The PemK family transcriptional regulator presents a mixed chemical problem at this site. Prolines and a tryptophan offer nonpolar surfaces to pack against, but they lie among lysines, arginines and glutamates. A binder has to cover the former without burying the latter unpaired.

Target sequence: MRRGEVWWANLPAPMGKRPVVLLSRDEAYPIRSAITVAEVTTRVRGIPVEVPLGPEDGLPKKCVVNLDTIATIRKELLIERIALLRREKIEQINNSIKFALALP

Starting nanobody: QVQLQESGGGLVQAGGSLRLSCTTSGFTLSDYMLSWFRQAPGEEREFVGRIIAGNGSTRYADSVKGRFTISRDNAKNTFYLQMNSLKTEDTAVYYCAAWGLSDEDKYWGQGTQVTVSS

Modelled complex:
Amino acid sequence: MRRGEVWWANLPAPMGKRPVVLLSRDEAYPIRSAITVAEVTTRVRGIPVEVPLGPEDGLPKKCVVNLDTIATIRKELLIERIALLRREKIEQINNSIKFALALP
Amino acid sequence: QVQLQESGGGLVQAGGSLRLSCTTSGFTLSDYMLSWFRQAPGEEREFVGRIIAGNGSTRYADSVKGRFTISRDNAKNTFYLQMNSLKTEDTAVYYCAAWGLSDEDKYWGQGTQVTVSS
């Protein structure tokens, strides 16, 4: 596990089973019981907190990762690795996190 | 009424080849990630490979890279696993699966036995 991986996960209700992007720093995965993630969804609003993903990123169709849905979940809720995002997508995610959390 | 059905399993000698098919119905194939898994007796189900039906992009487990090839025919609602240079450790029940992001979980076939004899 490392930052920028996409995983199939059991999110708490009402979200249920969803893909998530891992956001915790790389050092957290071997030692922390809880990991920070963001939801991947096909519900696209076209707003700055959304980063486009699709087949080029290893997902079946067009979708977004939504940085308004940042959550901390138990690591055992991560079921299966789907993909690893490229550096340019991770940089877009970083910028969207700054927007979502009002960071300079 | 989503359905997946594997076919083409059987007995083959080591070094031989076999082609599995997964025939699907109840969804648009090109919107899906299409996968092959396998399970040997007493083992957990193991990822073999997948294809993104929309753009043809593939990924394989290290244990099968260079020997197995996944392809699809969107018009026939079918995808395939071509297995070459088979080894006895490839003996397993092979399952096809499909996942479409908007669906709550994967859809699975019932499995087909592949037995590789030495």

Residues are numbered sequentially along each chain, not by an antibody scheme. Mutations were all in the nanobody's binding loops (CDR1 to CDR3), and each mutant was built on the best design so far. All structures and outcomes here were computed by a prediction model, so real binding may differ.

## Mutant 1: Two acids in CDR3

Glu104Gly + Asp105Glu was predicted to impair binding severely. Glu104 had only grazed target Trp8 and Lys17, while Asp105 had formed a salt bridge with that lysine. The mutant could not be placed reliably, perhaps because a flexible glycine beside a longer acid unsettled the loop.

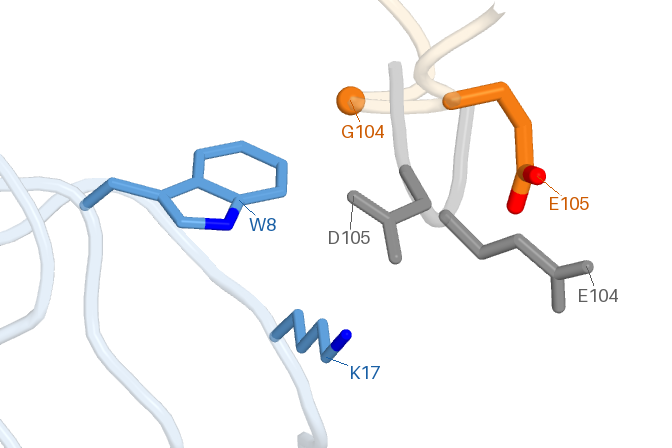
Glu104Gly + Asp105Glu overlaid on the earlier pose near target Trp8 and Lys17, with old side chains gray, new ones orange and target residues blue. Dashes in these pictures mark polar contacts in a single prediction; the discussion ignores those that don't recur across predictions.

## Mutant 2: An amide and a branch

Ser102Gln + Asp103Val was predicted to bind far more weakly. In CDR3, Ser102 had hydrogen-bonded to target Lys61, and Asp103 had brushed target Trp8. No dependable pose emerged, and glutamine may have been too long to replace serine.

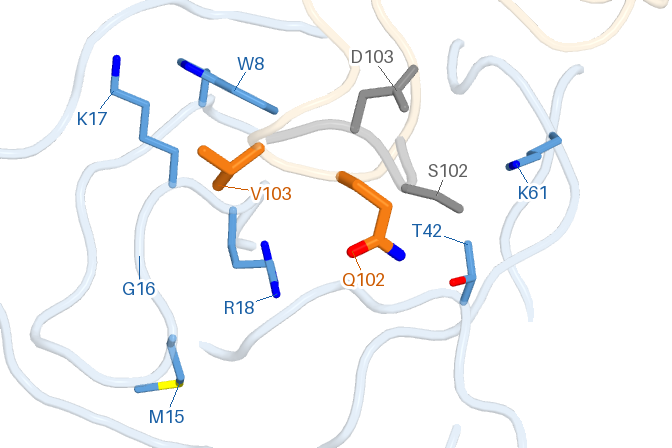
Ser102Gln + Asp103Val overlaid on the earlier pose near target Trp8, Thr42 and Lys61.

## Mutant 3: Nonpolar groups in CDR2

Asn55Met + Arg59Trp was predicted to diminish binding sharply. Asn55 had rested against the target's Pro55, and Arg59 had sat near the like-charged target Arg81. Any relief from that repulsion was apparently outweighed, though the pose was too uncertain to show how.

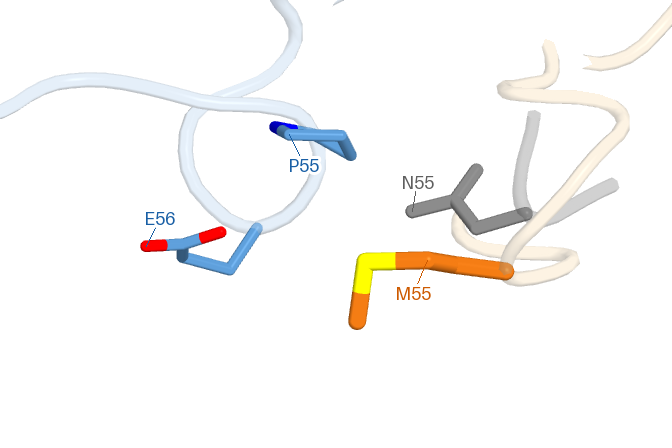
Asn55Met beside target Pro55 and Glu56.

## Mutant 4: Trading charge for bulk

With Asp103Ile + Glu104Trp, the nanobody was predicted to bind much more weakly. Both CDR3 acids had made only glancing contact with the target, yet replacing them left no convincing complex. Lost contacts did not explain this result.

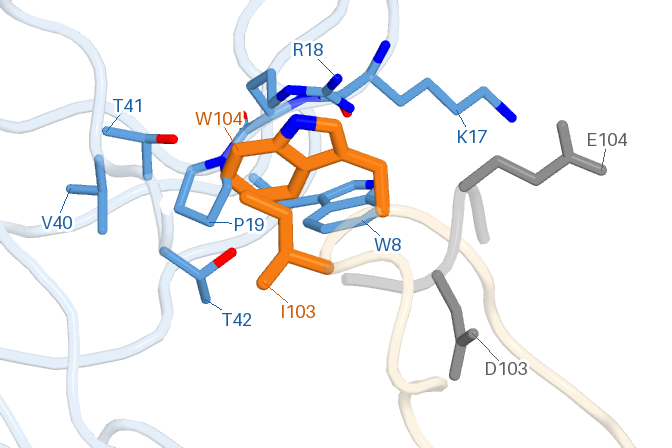
Asp103Ile + Glu104Trp overlaid on the earlier pose near target Trp8, Lys17 and Arg18.

## Mutant 5: The CDR3 tryptophan

Trp99Leu was predicted to impair binding greatly. The tryptophan had nestled against target Trp8, Pro19, Pro60 and Ile82. Leucine gave no reliable pose, probably because it was too small to span this nonpolar patch as the broad indole ring had.

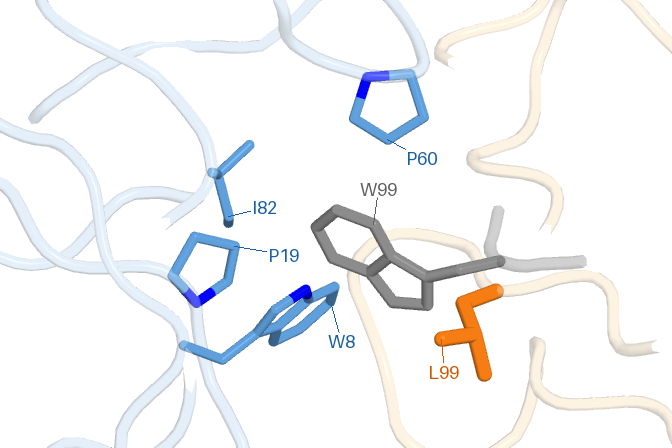
Trp99Leu among target Trp8, Pro19, Pro60 and Ile82.

## Mutant 6: An isomer and a longer acid

Leu101Ile + Asp105Glu was predicted to diminish binding steeply. Leu101 in CDR3 had lain against target Pro19, Thr42, Pro60, Lys61 and Cys63, while Asp105 had paired with target Lys17. Both changes looked conservative, but together they left the pose unresolved.

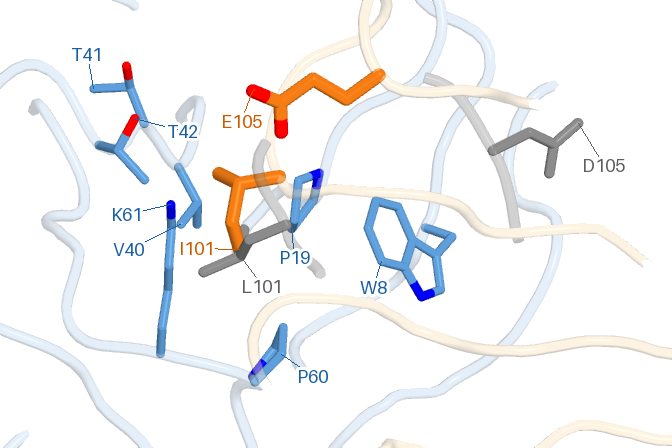
Leu101Ile + Asp105Glu with target Trp8, Pro19, Thr42 and Pro60.

## Mutant 7: An isomer and a serine

Leu101Ile + Glu104Ser was predicted to improve binding. Ile101 kept the packing against target Thr42, Pro60 and Cys63, though not Pro19 or Lys61, and Ser104 stayed as peripheral as the glutamate. The binder's Ser102 switched its hydrogen bond from target Lys61 to Thr42. The loop may have settled more comfortably, but neither mutation could be credited alone. Both were carried forward.

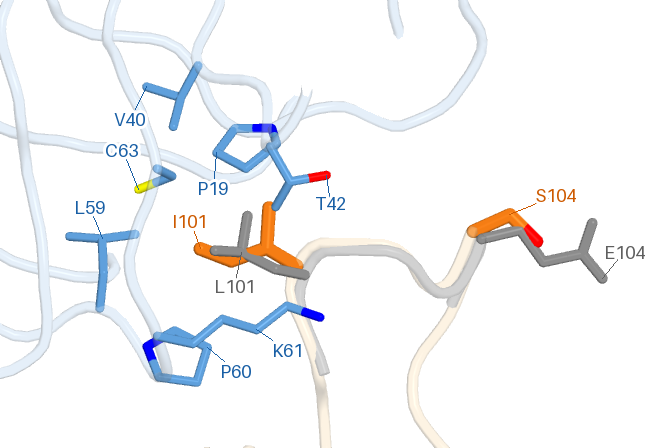
Leu101Ile + Glu104Ser with target Thr42, Pro60, Lys61 and Cys63.

## Mutant 8: Two hydrogen-bonding positions

Asn55Tyr + Ser102Val was predicted to bind far more weakly than the best design so far. Asn55 had been hydrogen-bonded to the backbone of target Pro55, and Ser102 to target Thr42. Valine lacks a hydroxyl and tyrosine is much larger than asparagine, which may explain why no clear pose remained.

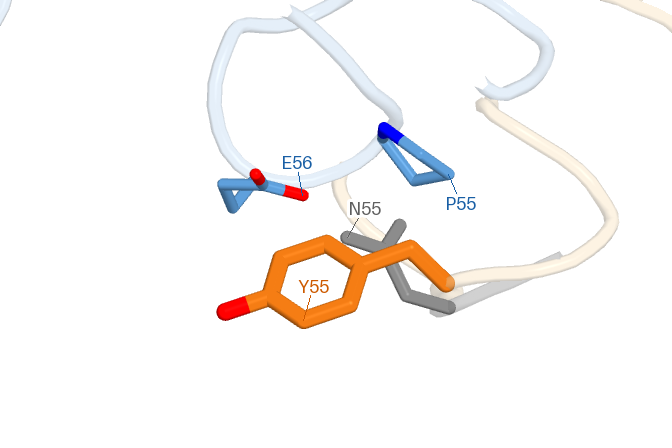
Asn55Tyr overlaid on the earlier pose beside target Pro55 and Glu56.

## Mutant 9: Two serines at the rim

Ser30Leu + Ser104Tyr was predicted to impair binding heavily. Ser30 in CDR1 had skimmed target Pro60, as Ser104 had target Trp8 and Lys17. The larger side chains yielded no trustworthy complex, hinting that light contact need not mean spare room.

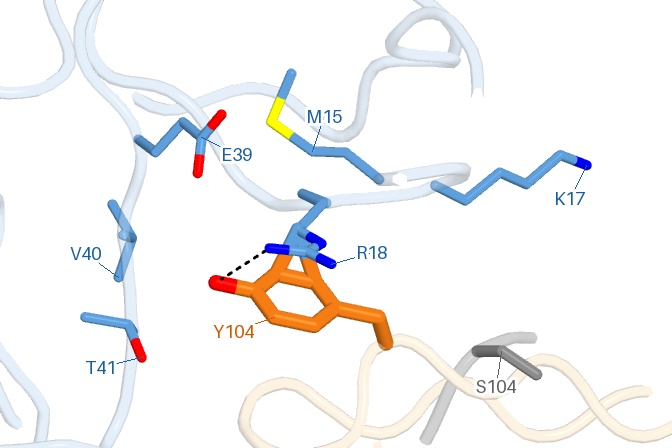
Ser104Tyr near target Met15, Lys17 and Arg18.

## Mutant 10: Branching along CDR3

Ser102Thr + Lys106Val was predicted to diminish binding greatly. Ser102 had bonded to target Thr42, while Lys106 had leaned on target Trp8 and formed a salt bridge with Glu80. The new pose was uncertain. Threonine kept a hydroxyl, but valine could not supply the charge, a plausible part of the cost.

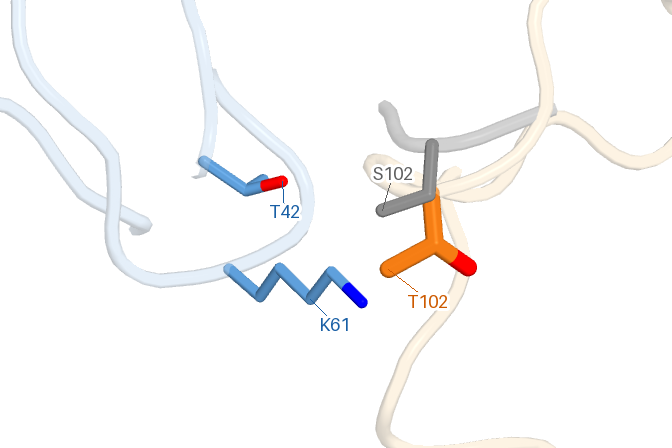
Ser102Thr overlaid on the earlier pose near target Thr42 and Lys61.

## Mutant 11: From hydroxyl to carboxylate

On its own, Ser102Asp was predicted to impair binding severely. The hydroxyl that had engaged target Thr42 became a charged group that normally cannot donate a hydrogen bond. No reliable placement followed, suggesting that this spot preferred a small, neutral polar group.

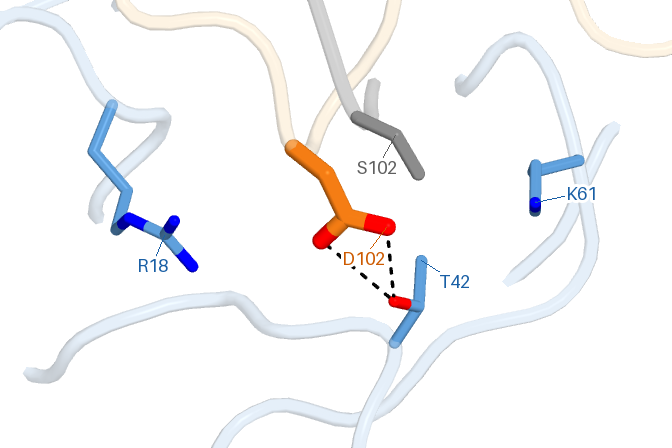
Ser102Asp with target Arg18, Thr42 and Lys61.

## Mutant 12: From amine to guanidinium

On its own, Lys106Arg was predicted to boost binding. Like lysine, arginine lay against target Trp8 and paired with Glu80, so no new partner explained the gain. Its flat guanidinium may have suited both the aromatic ring and the carboxylate better. Arg106 was kept.

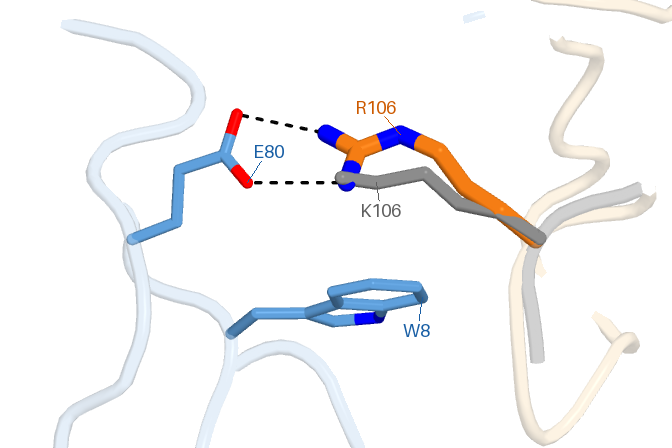
Lys106Arg with target Trp8 and Glu80.

## Mutant 13: From guanidinium to methyl

The Arg106Ala mutant was predicted to bind much more weakly. Alanine offered little surface for target Trp8 and no charge for Glu80, and the complex became ill defined. This supported the idea that the position needed both length and positive charge.

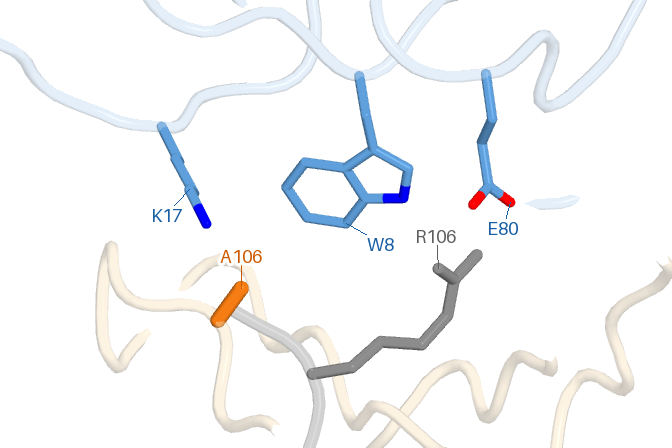
Arg106Ala near target Trp8, Lys17 and Glu80.

## Mutant 14: Acids at 102 and 105

Ser102Asp + Asp105Glu was predicted to diminish binding sharply. Asp102 kept the hydrogen bond to target Thr42, packed against it and added a salt bridge to Lys61. Glu105, however, lost the bridge to target Lys17. That loss, or the cost of stripping water from Asp102, may have outweighed the new contacts.

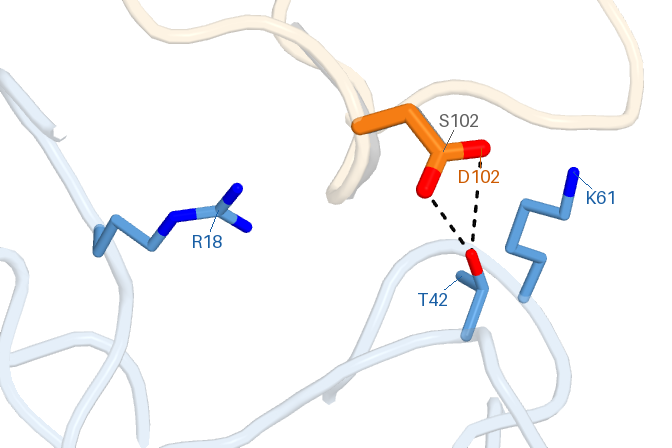
Ser102Asp among target Arg18, Thr42 and Lys61.

## Mutant 15: Glycine beside glutamate

Ser104Gly + Asp105Glu was predicted to impair binding greatly. Position 104 remained marginal, while Glu105 merely brushed target Trp8 and Lys17. The missing salt bridge to that lysine probably contributed.

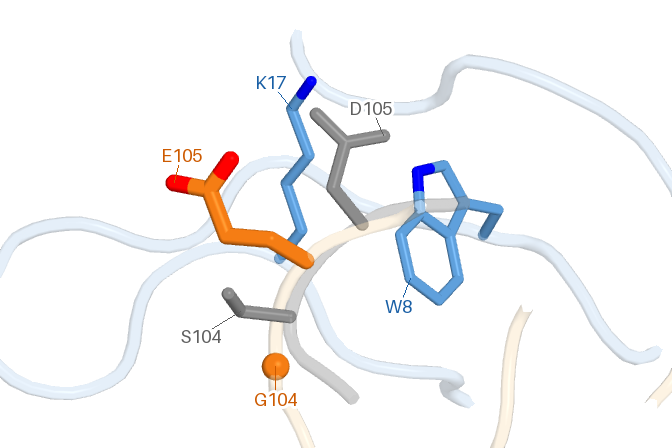
Ser104Gly + Asp105Glu beside target Trp8 and Lys17.

## Mutant 16: Larger residues in mid-CDR3

With Ile101Trp + Ser102Ile, the nanobody was predicted to bind far more weakly. Ile101 had fitted against target Thr42, Pro60 and Cys63, with Ser102 bonded to that threonine. Crowding and the lost hydroxyl were both possible reasons why no credible pose appeared.

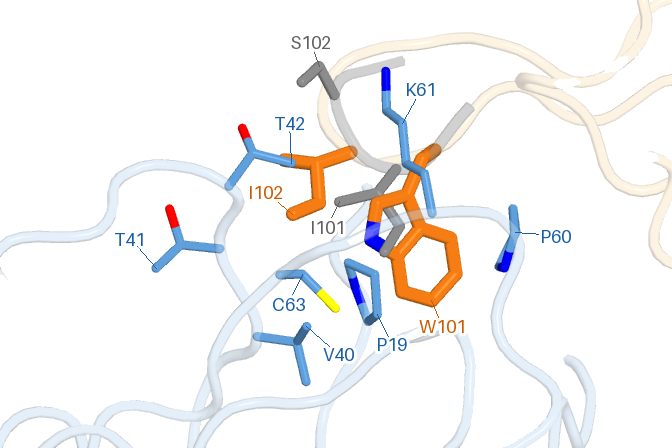
Ile101Trp + Ser102Ile among target Thr42, Pro60 and Cys63.

## Mutant 17: One glycine in, one out

Arg59Gly + Gly100Asn was predicted to diminish binding. Gly59 removed the charge near target Arg81 but made no lasting contact. In CDR3, Asn100 grazed target Pro60, as glycine had, and also Lys61. Meanwhile, the binder's Asp31 lost its packing against that lysine, possibly through local rearrangement.

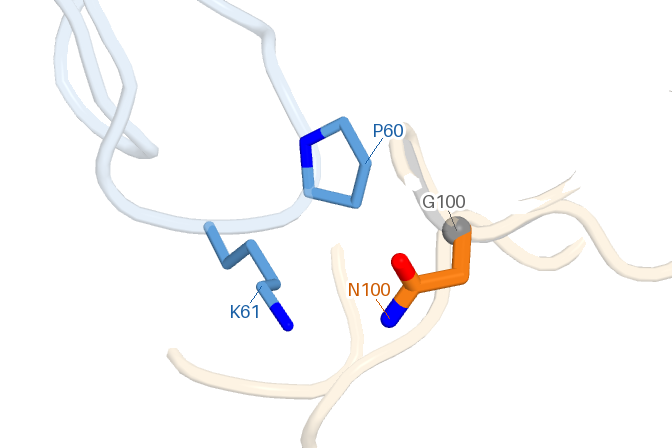
Gly100Asn beside target Pro60 and Lys61.

## Mutant 18: Threonine and glutamate

Ile101Thr + Asp105Glu was predicted to impair binding severely. Threonine brought a smaller, polar group to the spot against target Pro60 and Cys63, while the acid paired with target Lys17 grew longer. Either could have contributed, and the pose was too doubtful to tell.

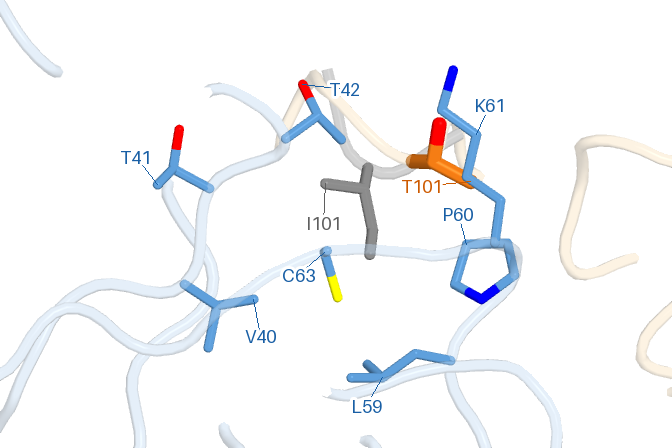
Ile101Thr overlaid on the earlier pose near target Thr42, Pro60 and Cys63.

## Mutant 19: Two longer acids

Asp103Glu + Asp105Glu was predicted to bind more tightly. Position 103 still only skimmed target Lys17, but this time Glu105 preserved the packing and salt bridge with it. The binder's Ser102 also gained a backbone hydrogen bond to target Arg18. Every earlier mutant containing Asp105Glu had fared badly, so its effect seemed to depend on its neighbors. Both mutations were kept.

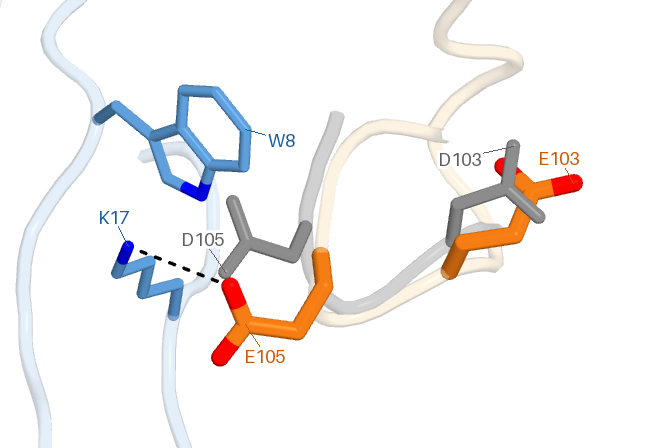
Asp103Glu + Asp105Glu beside target Trp8 and Lys17.

## What the predictions favored

The best design overall combined Leu101Ile + Asp103Glu + Glu104Ser + Asp105Glu + Lys106Arg and was predicted to bind far more tightly than the start, with a confidently modelled interface.

Final sequence: QVQLQESGGGLVQAGGSLRLSCTTSGFTLSDYMLSWFRQAPGEEREFVGRIIAGNGSTRYADSVKGRFTISRDNAKNTFYLQMNSLKTEDTAVYYCAAWGISESERYWGQGTQVTVSS

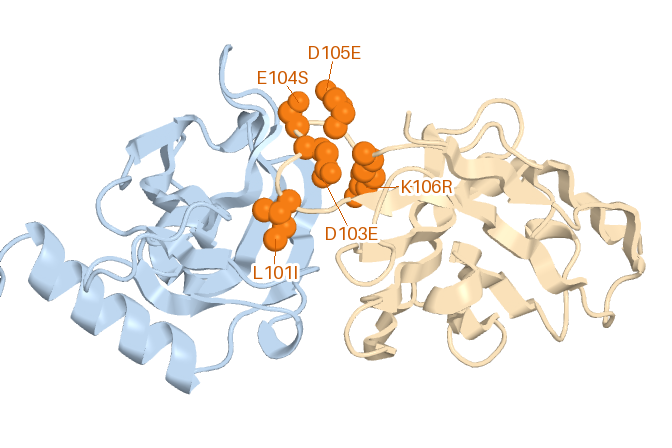
The final complex, with the target pale blue, the binder pale orange and side chains that differ from the start as orange spheres.

The predictions favored a nonpolar center: a broad aromatic at binder position 99 against target Trp8, Pro19, Pro60 and Ile82, and a medium aliphatic at 101 against target Thr42, Pro60 and Cys63. The binder's Met33 and Ile52, never varied, also covered Pro60, while its Asn55 bonded to the backbone of target Pro55.

Around that center, they favored a small serine at 102 for target Thr42, an acid at 105 positioned to reach target Lys17, and a long cation at 106, preferably arginine, for target Trp8 and Glu80.

The clearest changes to avoid were shrinking Trp99, making position 102 acidic and truncating Arg106. Paired mutations also argued, less directly, against bulky or polar residues at 101, other replacements for Ser102, and large nonpolar groups at 103 and 104.